User: The target is an ATP-binding protein from Streptosporangiales.

Target sequence: MSPSSVVLLPYAPSSVAVARQCLSADLHEWGVYETAIDDAVLVVSELLSNALRHAHPLPCGQVRVAWRWTDGHVEVAVSDGGAATEPRAGRAPLSSLGGRGLGIVEYLADRWGVRHDGEVTTVWAVVTALNPAMNGHVPVPEPVVQECI

Starting binder: LLEELLERIESGGLEPYLERLAERRSFEDQKRIYRALTSPEFTRAYPEAADRYADRFLELMSRIFRRRREAQ

Structure prediction before any mutation:
Amino acid sequence: MSPSSVVLLPYAPSSVAVARQCLSADLHEWGVYETAIDDAVLVVSELLSNALRHAHPLPCGQVRVAWRWTDGHVEVAVSDGGAATEPRAGRAPLSSLGGRGLGIVEYLADRWGVRHDGEVTTVWAVVTALNPAMNGHVPVPEPVVQECI
Amino acid sequence: LLEELLERIESGGLEPYLERLAERRSFEDQKRIYRALTSPEFTRAYPEAADRYADRFLELMSRIFRRRREAQ
């Protein structure tokens, strides 16, 4: 029942604009608050820009971008073929990205992480679009990482 | 804001102007500027350049955000 989308885009800088437009259109259609849309658009732009700059494309030569709207949360995920440098304990691109290139993501997202599945690396983030009536609820502690399918 | 961005791109001075804006504005104001740069109005006016300016501004935002956090 939770609306979601997945797009496969060329491994090129122009794909950031396409991802922005598609994400924004979907979130508007799904009734997401404007401020949360703004934050989600920044998050997807930063995640995708960092993947294009620092990672390899997927085996198909593309990059995968996905998002989902669930109970006041926007989840965004970018999947690529892994870092140009050898990974270190599953953290290689993220430590150089998350600490310096992804500071906005860490600030805007309630949660974020990295998942590896074979040669595919996925960086994901969850932005909370709290309704004032829902303020103070923390719905999901840990399953988000594993249930991003 | 949109009118000023359009005027600056026509004069060839948009990139230095964006750098000044990013340096002088709060994160919330920077988000508003980014929304203008990614708006249909701006993109339609300069379809060949709009994405580059939006990407550049995001890079500025990210760099400035990190610098400001480190100063605390």

Reply: Every structure here is computed rather than measured, as is every gain, loss or tie.

User: What do the binder swaps I33L, E59D and S62P do?

Reply: They are expected to hurt badly. In the starting binder, S62 hydrogen-bonds to target E46, while I33 and E59 have no lasting contact. The variant cannot be placed reliably on the target. Proline is the natural suspect, since it removes the hydroxyl and tends to break helices, but this step does not isolate it. The starting design remains the incumbent.

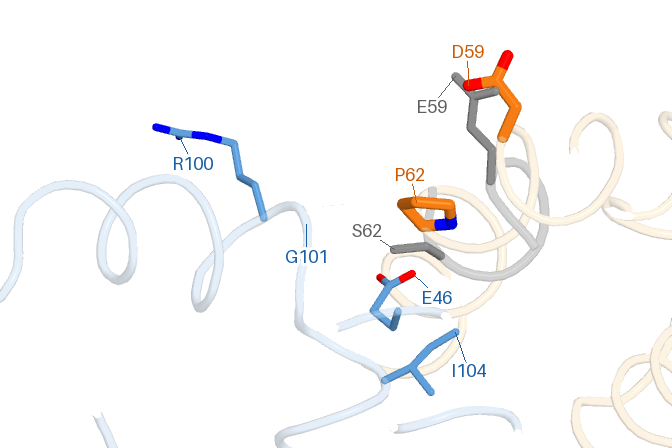
S62P and E59D overlaid on the earlier pose near target E46 and I104, with old side chains gray, new ones orange and target residues blue. Only one of the repeated predictions is pictured each time, with dashes for its possible hydrogen bonds; the text follows the consensus of the predictions, so the two can differ.

User: What about E59R with R66I?

Reply: This pair is predicted to boost binding. Binder R66 only grazes the target loop from G99 to G101, whereas I66 rests against target G103, whose lack of a side chain may let a nonpolar group come close. Binder R59 gains contact with target R53 despite their like charges.

Elsewhere, binder D55 gains a hydrogen bond to target S49, binder S62 bonds to the target's G103 backbone, and binder L58 meets target I104. Binder D51 loses its salt bridge to target R20. Both swaps enter the incumbent, though their shares of the gain are unknown.

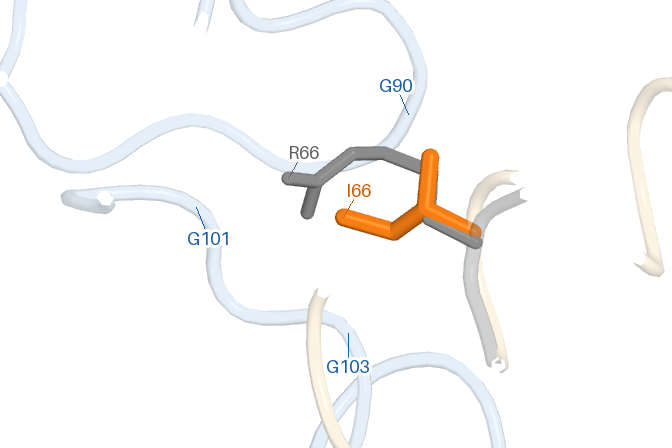
R66I near target G101 and G103, with the old binder overlaid on the new pose.

User: How do F27Y and S62P fare?

Reply: By the model, this variant is far less likely to bind, and it has no dependable pose. The incumbent's F27 lies against target L42, Y107 and L108, a largely nonpolar patch that may not welcome a hydroxyl. Proline again removes the serine that bonds to target E46 and G103, which could be damaging enough alone. Neither swap is kept.

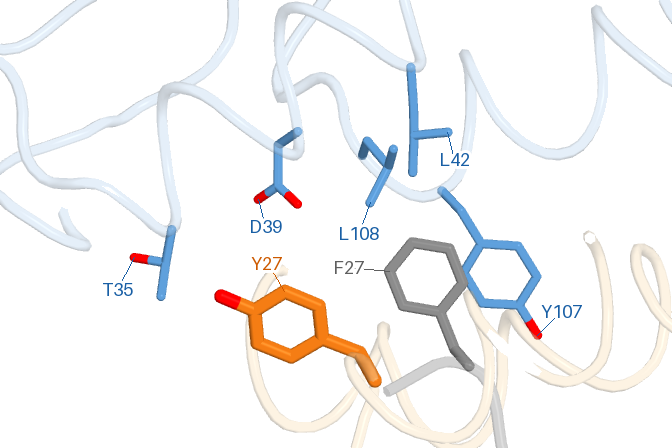
F27Y beside target L42, Y107 and L108.

User: And S62R with R69K?

Reply: These are expected to reduce affinity. Binder R62 forms a salt bridge with target E46 and touches G101, but it sits near the target's positive R53 and gives up serine's bond to the G103 backbone. The shorter binder K69 loses R69's salt bridge to target E106. Binder D55 and L58 also lose their contacts with target S49 and I104, respectively. New salt bridges apparently do not repay these losses, and the incumbent stands.

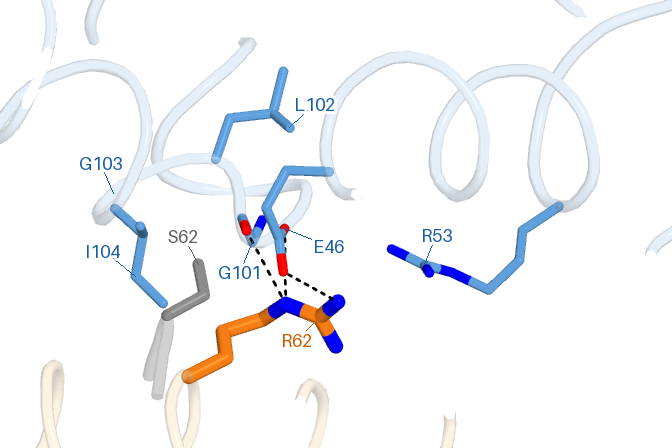
S62R among target E46, R53, G101 and G103.

User: What happens with F65G and I66S?

Reply: Predicted binding diminishes sharply, so both are dropped. Binder position 65 only brushes target G103 before and after, but S66 loses isoleucine's close fit there, and binder S62 no longer bonds to that residue's backbone. Glycine may also loosen the binder helix that carries these positions.

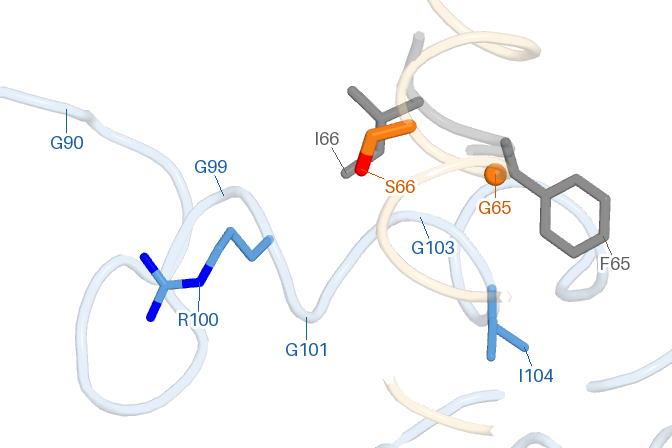
I66S and F65G near target G99, R100 and G103.

User: Suppose the swaps are K31I and I66V.

Reply: Expect them to hurt a great deal. Binder I31 keeps contact with target L42 and adds Y107, but cannot replace lysine's salt bridge to target D39. Binder V66, a carbon smaller than isoleucine, loses steady contact with target G103. Either loss could matter, and the incumbent keeps K31 and I66.

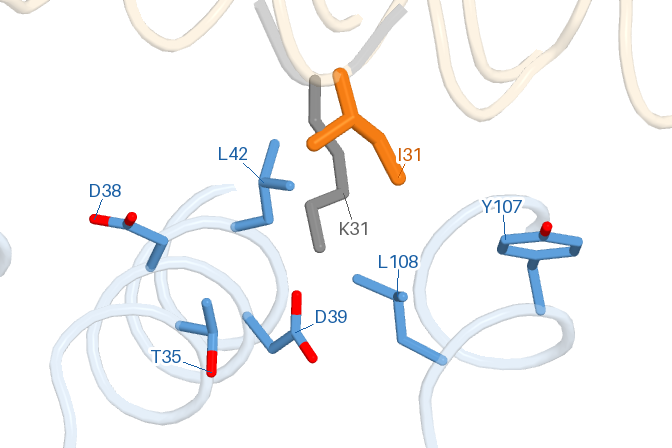
K31I beside target D39, L42 and Y107.

User: What comes of K31R, Y34L and E70Y?

Reply: The model makes binding much less likely and finds no trustworthy pose. The incumbent's Y34 hydrogen-bonds to target R20 and S45 and lies against R20 and L42, and leucine offers neither its ring nor its hydroxyl. At binder position 31, arginine keeps the charge but changes the shape, while binder E70 has no regular contact to lose. The causes cannot be separated, and all three swaps are discarded.

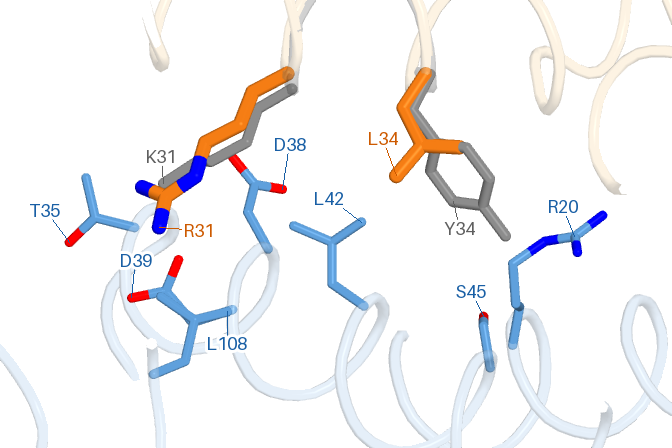
Y34L and K31R overlaid on the earlier pose near target R20, D39, L42 and S45.

User: How about R35K and F65L?

Reply: Together they are expected to enhance affinity. Binder K35 keeps arginine's salt bridge to target D38 and adds one to target E34. Where binder F65 only skims target G103, L65 settles against G103, I104 and Y107, suggesting that leucine fits this surface better than a flat ring. Either swap may contribute, and both join the incumbent.

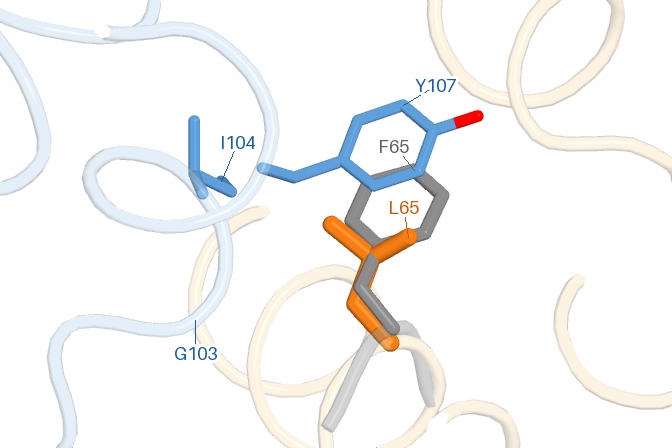
F65L beside target G103, I104 and Y107.

User: What do D55P and L58K do?

Reply: They are predicted to diminish binding greatly, leaving no reliable pose. The incumbent's D55 hydrogen-bonds to target S49 and pairs with R53, while its L58 nestles against target S45, E46 and I104. Proline probably distorts the helix, and lysine may bury a charge where leucine fits snugly. Neither is carried forward.

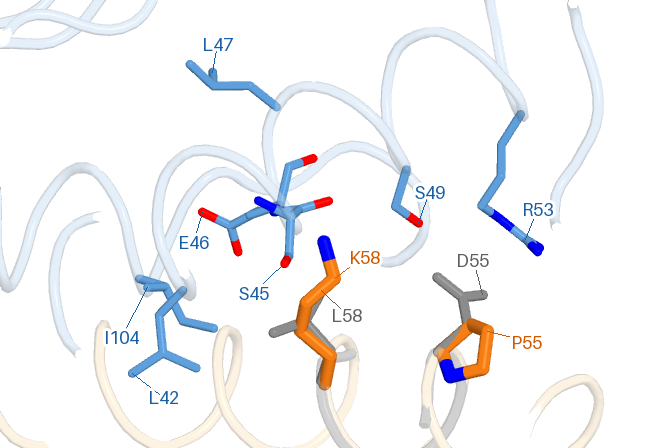
L58K and D55P overlaid on the earlier pose near target E46, S49, R53 and I104.

User: And a step with I9A and E48D?

Reply: This one is expected to help, and it becomes the incumbent. Binder position 9 lies in the first helix and position 48 in a loop. Neither has steady contact with the target before or after, so the contacts do not explain the gain.

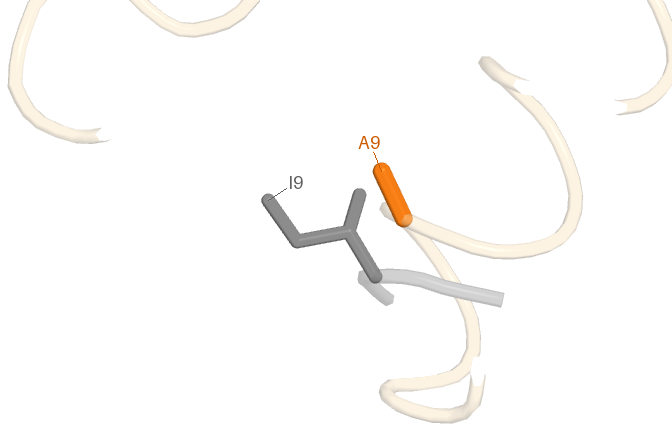
I9A, with no target residue close enough to draw.

User: What follows from K35H, D55N and L58F?

Reply: A large reduction in affinity is predicted. Binder H35 loses the salt bridges to target E34 and D38, as suits a mostly uncharged side chain, and binder N55 loses the hydrogen bond to target S49. Binder F58 keeps leucine's contacts and adds target L42. The polar losses may outweigh that packing, or the ring may crowd the site. The incumbent is unchanged.

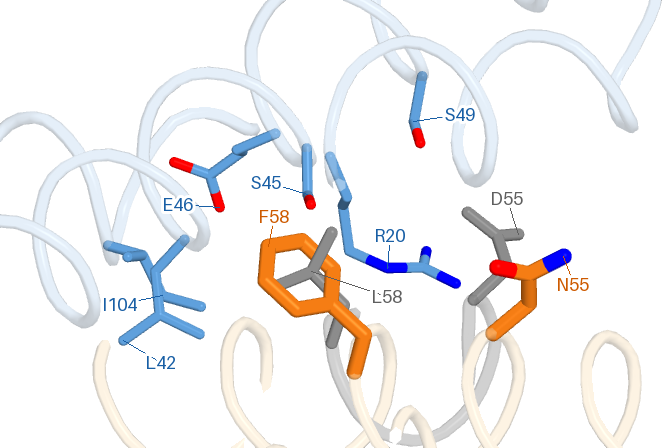
L58F and D55N near target R20, L42, S49 and I104.

User: What if M61D comes with S62L?

Reply: That binder is far less likely to bind, by the model, and cannot be positioned with confidence. The incumbent's M61 rests on target L42, a poor partner for charged aspartate. Leucine at binder position 62 cannot make serine's hydrogen bonds to target E46 and G103. Both mismatches are plausible causes, and both swaps are set aside.

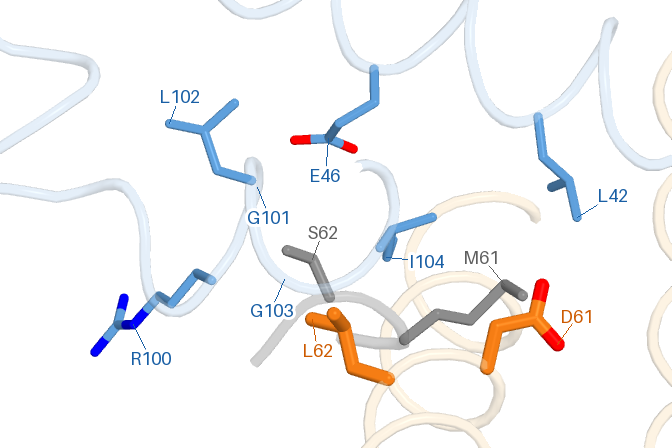
S62L and M61D near target L42, E46 and G103.

User: How do Y34F and L58I compare with the incumbent?

Reply: Predicted binding is about unchanged. Binder F34 gives up the hydrogen bonds to target R20 and S45 but still lies against R20 and L42. Binder I58 touches the same residues as leucine, and target I104 gains contact with binder M61 while losing it with S62. This suggests that the ring at position 34 matters more than its hydroxyl, although the swaps could offset each other. The incumbent stays.

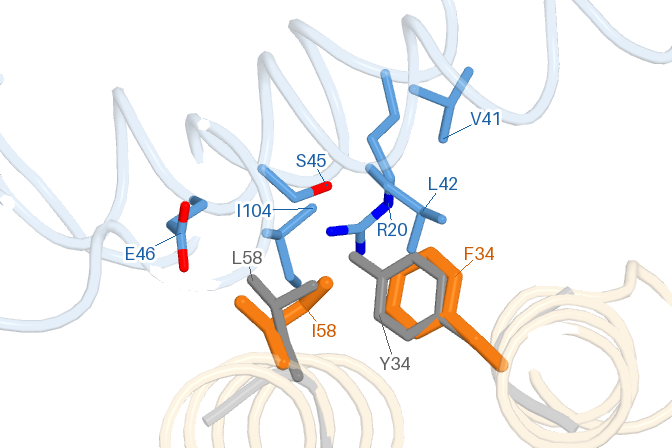
L58I and Y34F near target R20, L42, S45 and I104.

User: And Y34I with L58F?

Reply: That combination is expected to hurt severely and is not kept. Binder I34 hardly reaches target L42 and loses R20 and S45 altogether, while binder D55 loses its bond to target S49. This fits the need for a ring at position 34. However, binder F58 again adds contact with target L42 in a much poorer design, so it may share the blame.

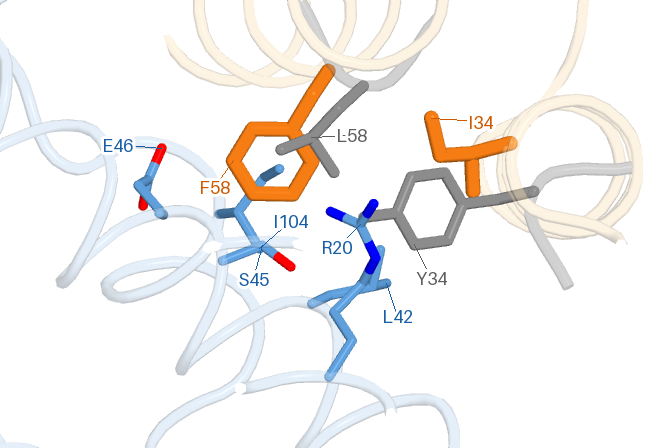
L58F and Y34I near target R20, L42, S45 and E46.

User: What is the effect of L58K and M61Y?

Reply: Modelled affinity falls steeply, and no convincing pose emerges. The incumbent's L58 and M61 cover target L42, S45, E46 and I104 between them. A charge and a bulky ring may both disrupt that close packing, even with target E46 available to pair with lysine. The incumbent holds.

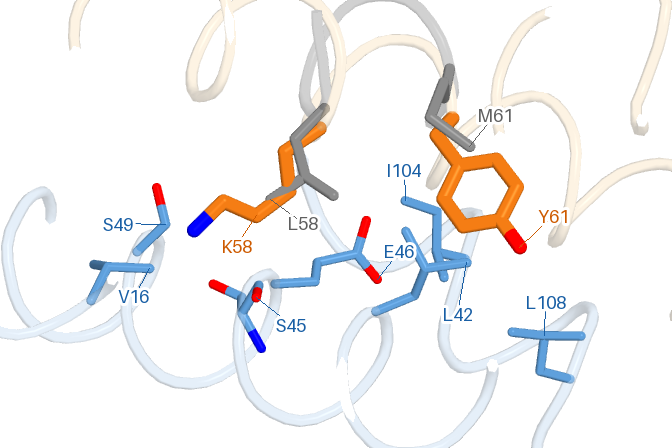
L58K and M61Y overlaid on the earlier pose near target L42, E46 and I104.

User: What about L1P, D29E and T43S?

Reply: By the model, these make the binder more likely to bind, and all three are adopted. Position 1 is at the binder's tip, and 29 and 43 are in its third and fourth helices. None touches the target consistently in either design. An effect on the binder's own fold is possible, but the contacts offer no explanation.

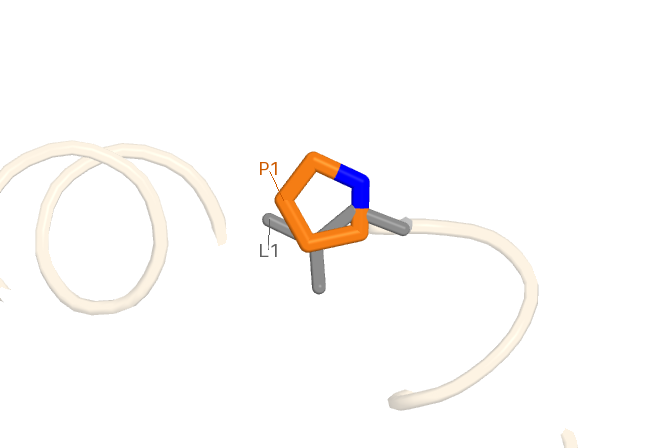
L1P, with no target residue near enough to show.

User: How does the binder take K31P, Y34Q and L65V?

Reply: They are predicted to diminish binding drastically, and the pose is uncertain. Proline enters a binder helix and removes the charge that pairs with target D39. Glutamine removes the ring lying on target R20 and L42, and valine may be too short for the surface at target G103, I104 and Y107. Any of these could contribute, and none is retained.

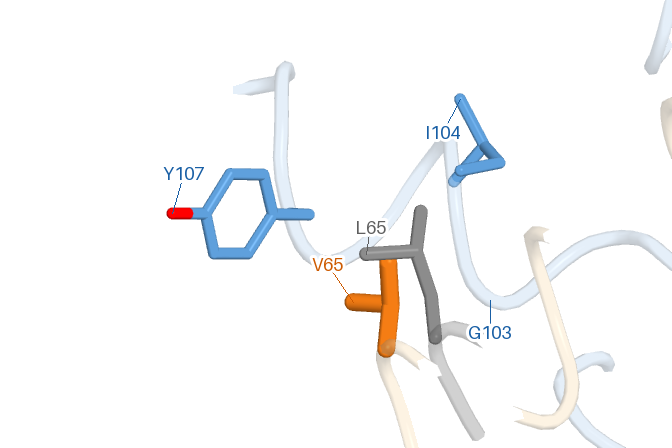
L65V beside target G103, I104 and Y107.

User: And F27I with D55F?

Reply: These are expected to reduce affinity greatly. Binder I27 loses phenylalanine's contacts with target Y107 and L108, and binder F55 loses aspartate's bonds to target S49 and R53. The binder shifts its pose, and its L58 comes away from target E46. The original residues may help hold the binder in register, and the incumbent keeps both.

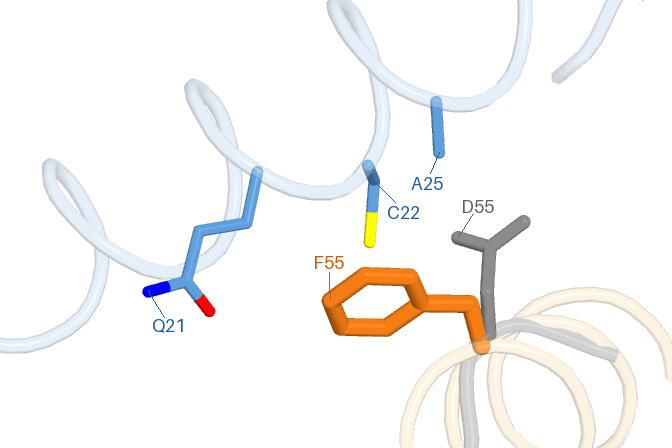
D55F near target Q21, C22 and A25, with the old binder overlaid on the new pose.

User: Which design comes out best, and what does this target want?

Reply: The best carries L1P, I9A, D29E, R35K, T43S, E48D, E59R, F65L and R66I. By the model, it is far more likely to bind than the start, and its interface is predicted with confidence.

Final binder: PLEELLERAESGGLEPYLERLAERRSFEEQKRIYKALTSPEFSRAYPDAADRYADRFLRLMSRILIRRREAQ

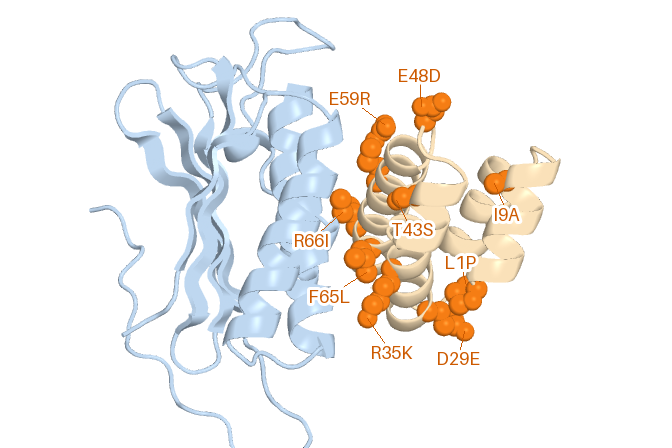
The final complex, with the target pale blue, the binder pale orange and side chains that differ from the start as orange spheres.

The predictions favor a nonpolar core on the binder's third and fifth helices. Binder F27 covers target Y107 and L108, and an aromatic ring at binder position 34 lies on target R20 and L42. Binder M61 also meets target L42, while leucine or perhaps isoleucine at binder position 58 fits target S45, E46 and I104. The binder's aliphatic L65 and I66 cover the surface around target G103.

Around that core, they favor matched polar groups: binder K31 for target D39, binder K35 for target E34 and D38, binder D55 for target S49 and R53, and binder R69 for target E106. A small hydrogen-bonding serine at binder position 62 suits target E46 and the G103 backbone.

They disfavor proline or glycine within the contacting helices, charges at binder positions 58 and 61, bulk at 58 and 62, smaller side chains at 66, and loss of the rings at 27 and 34. Because every step combines swaps, each of these preferences is an inference.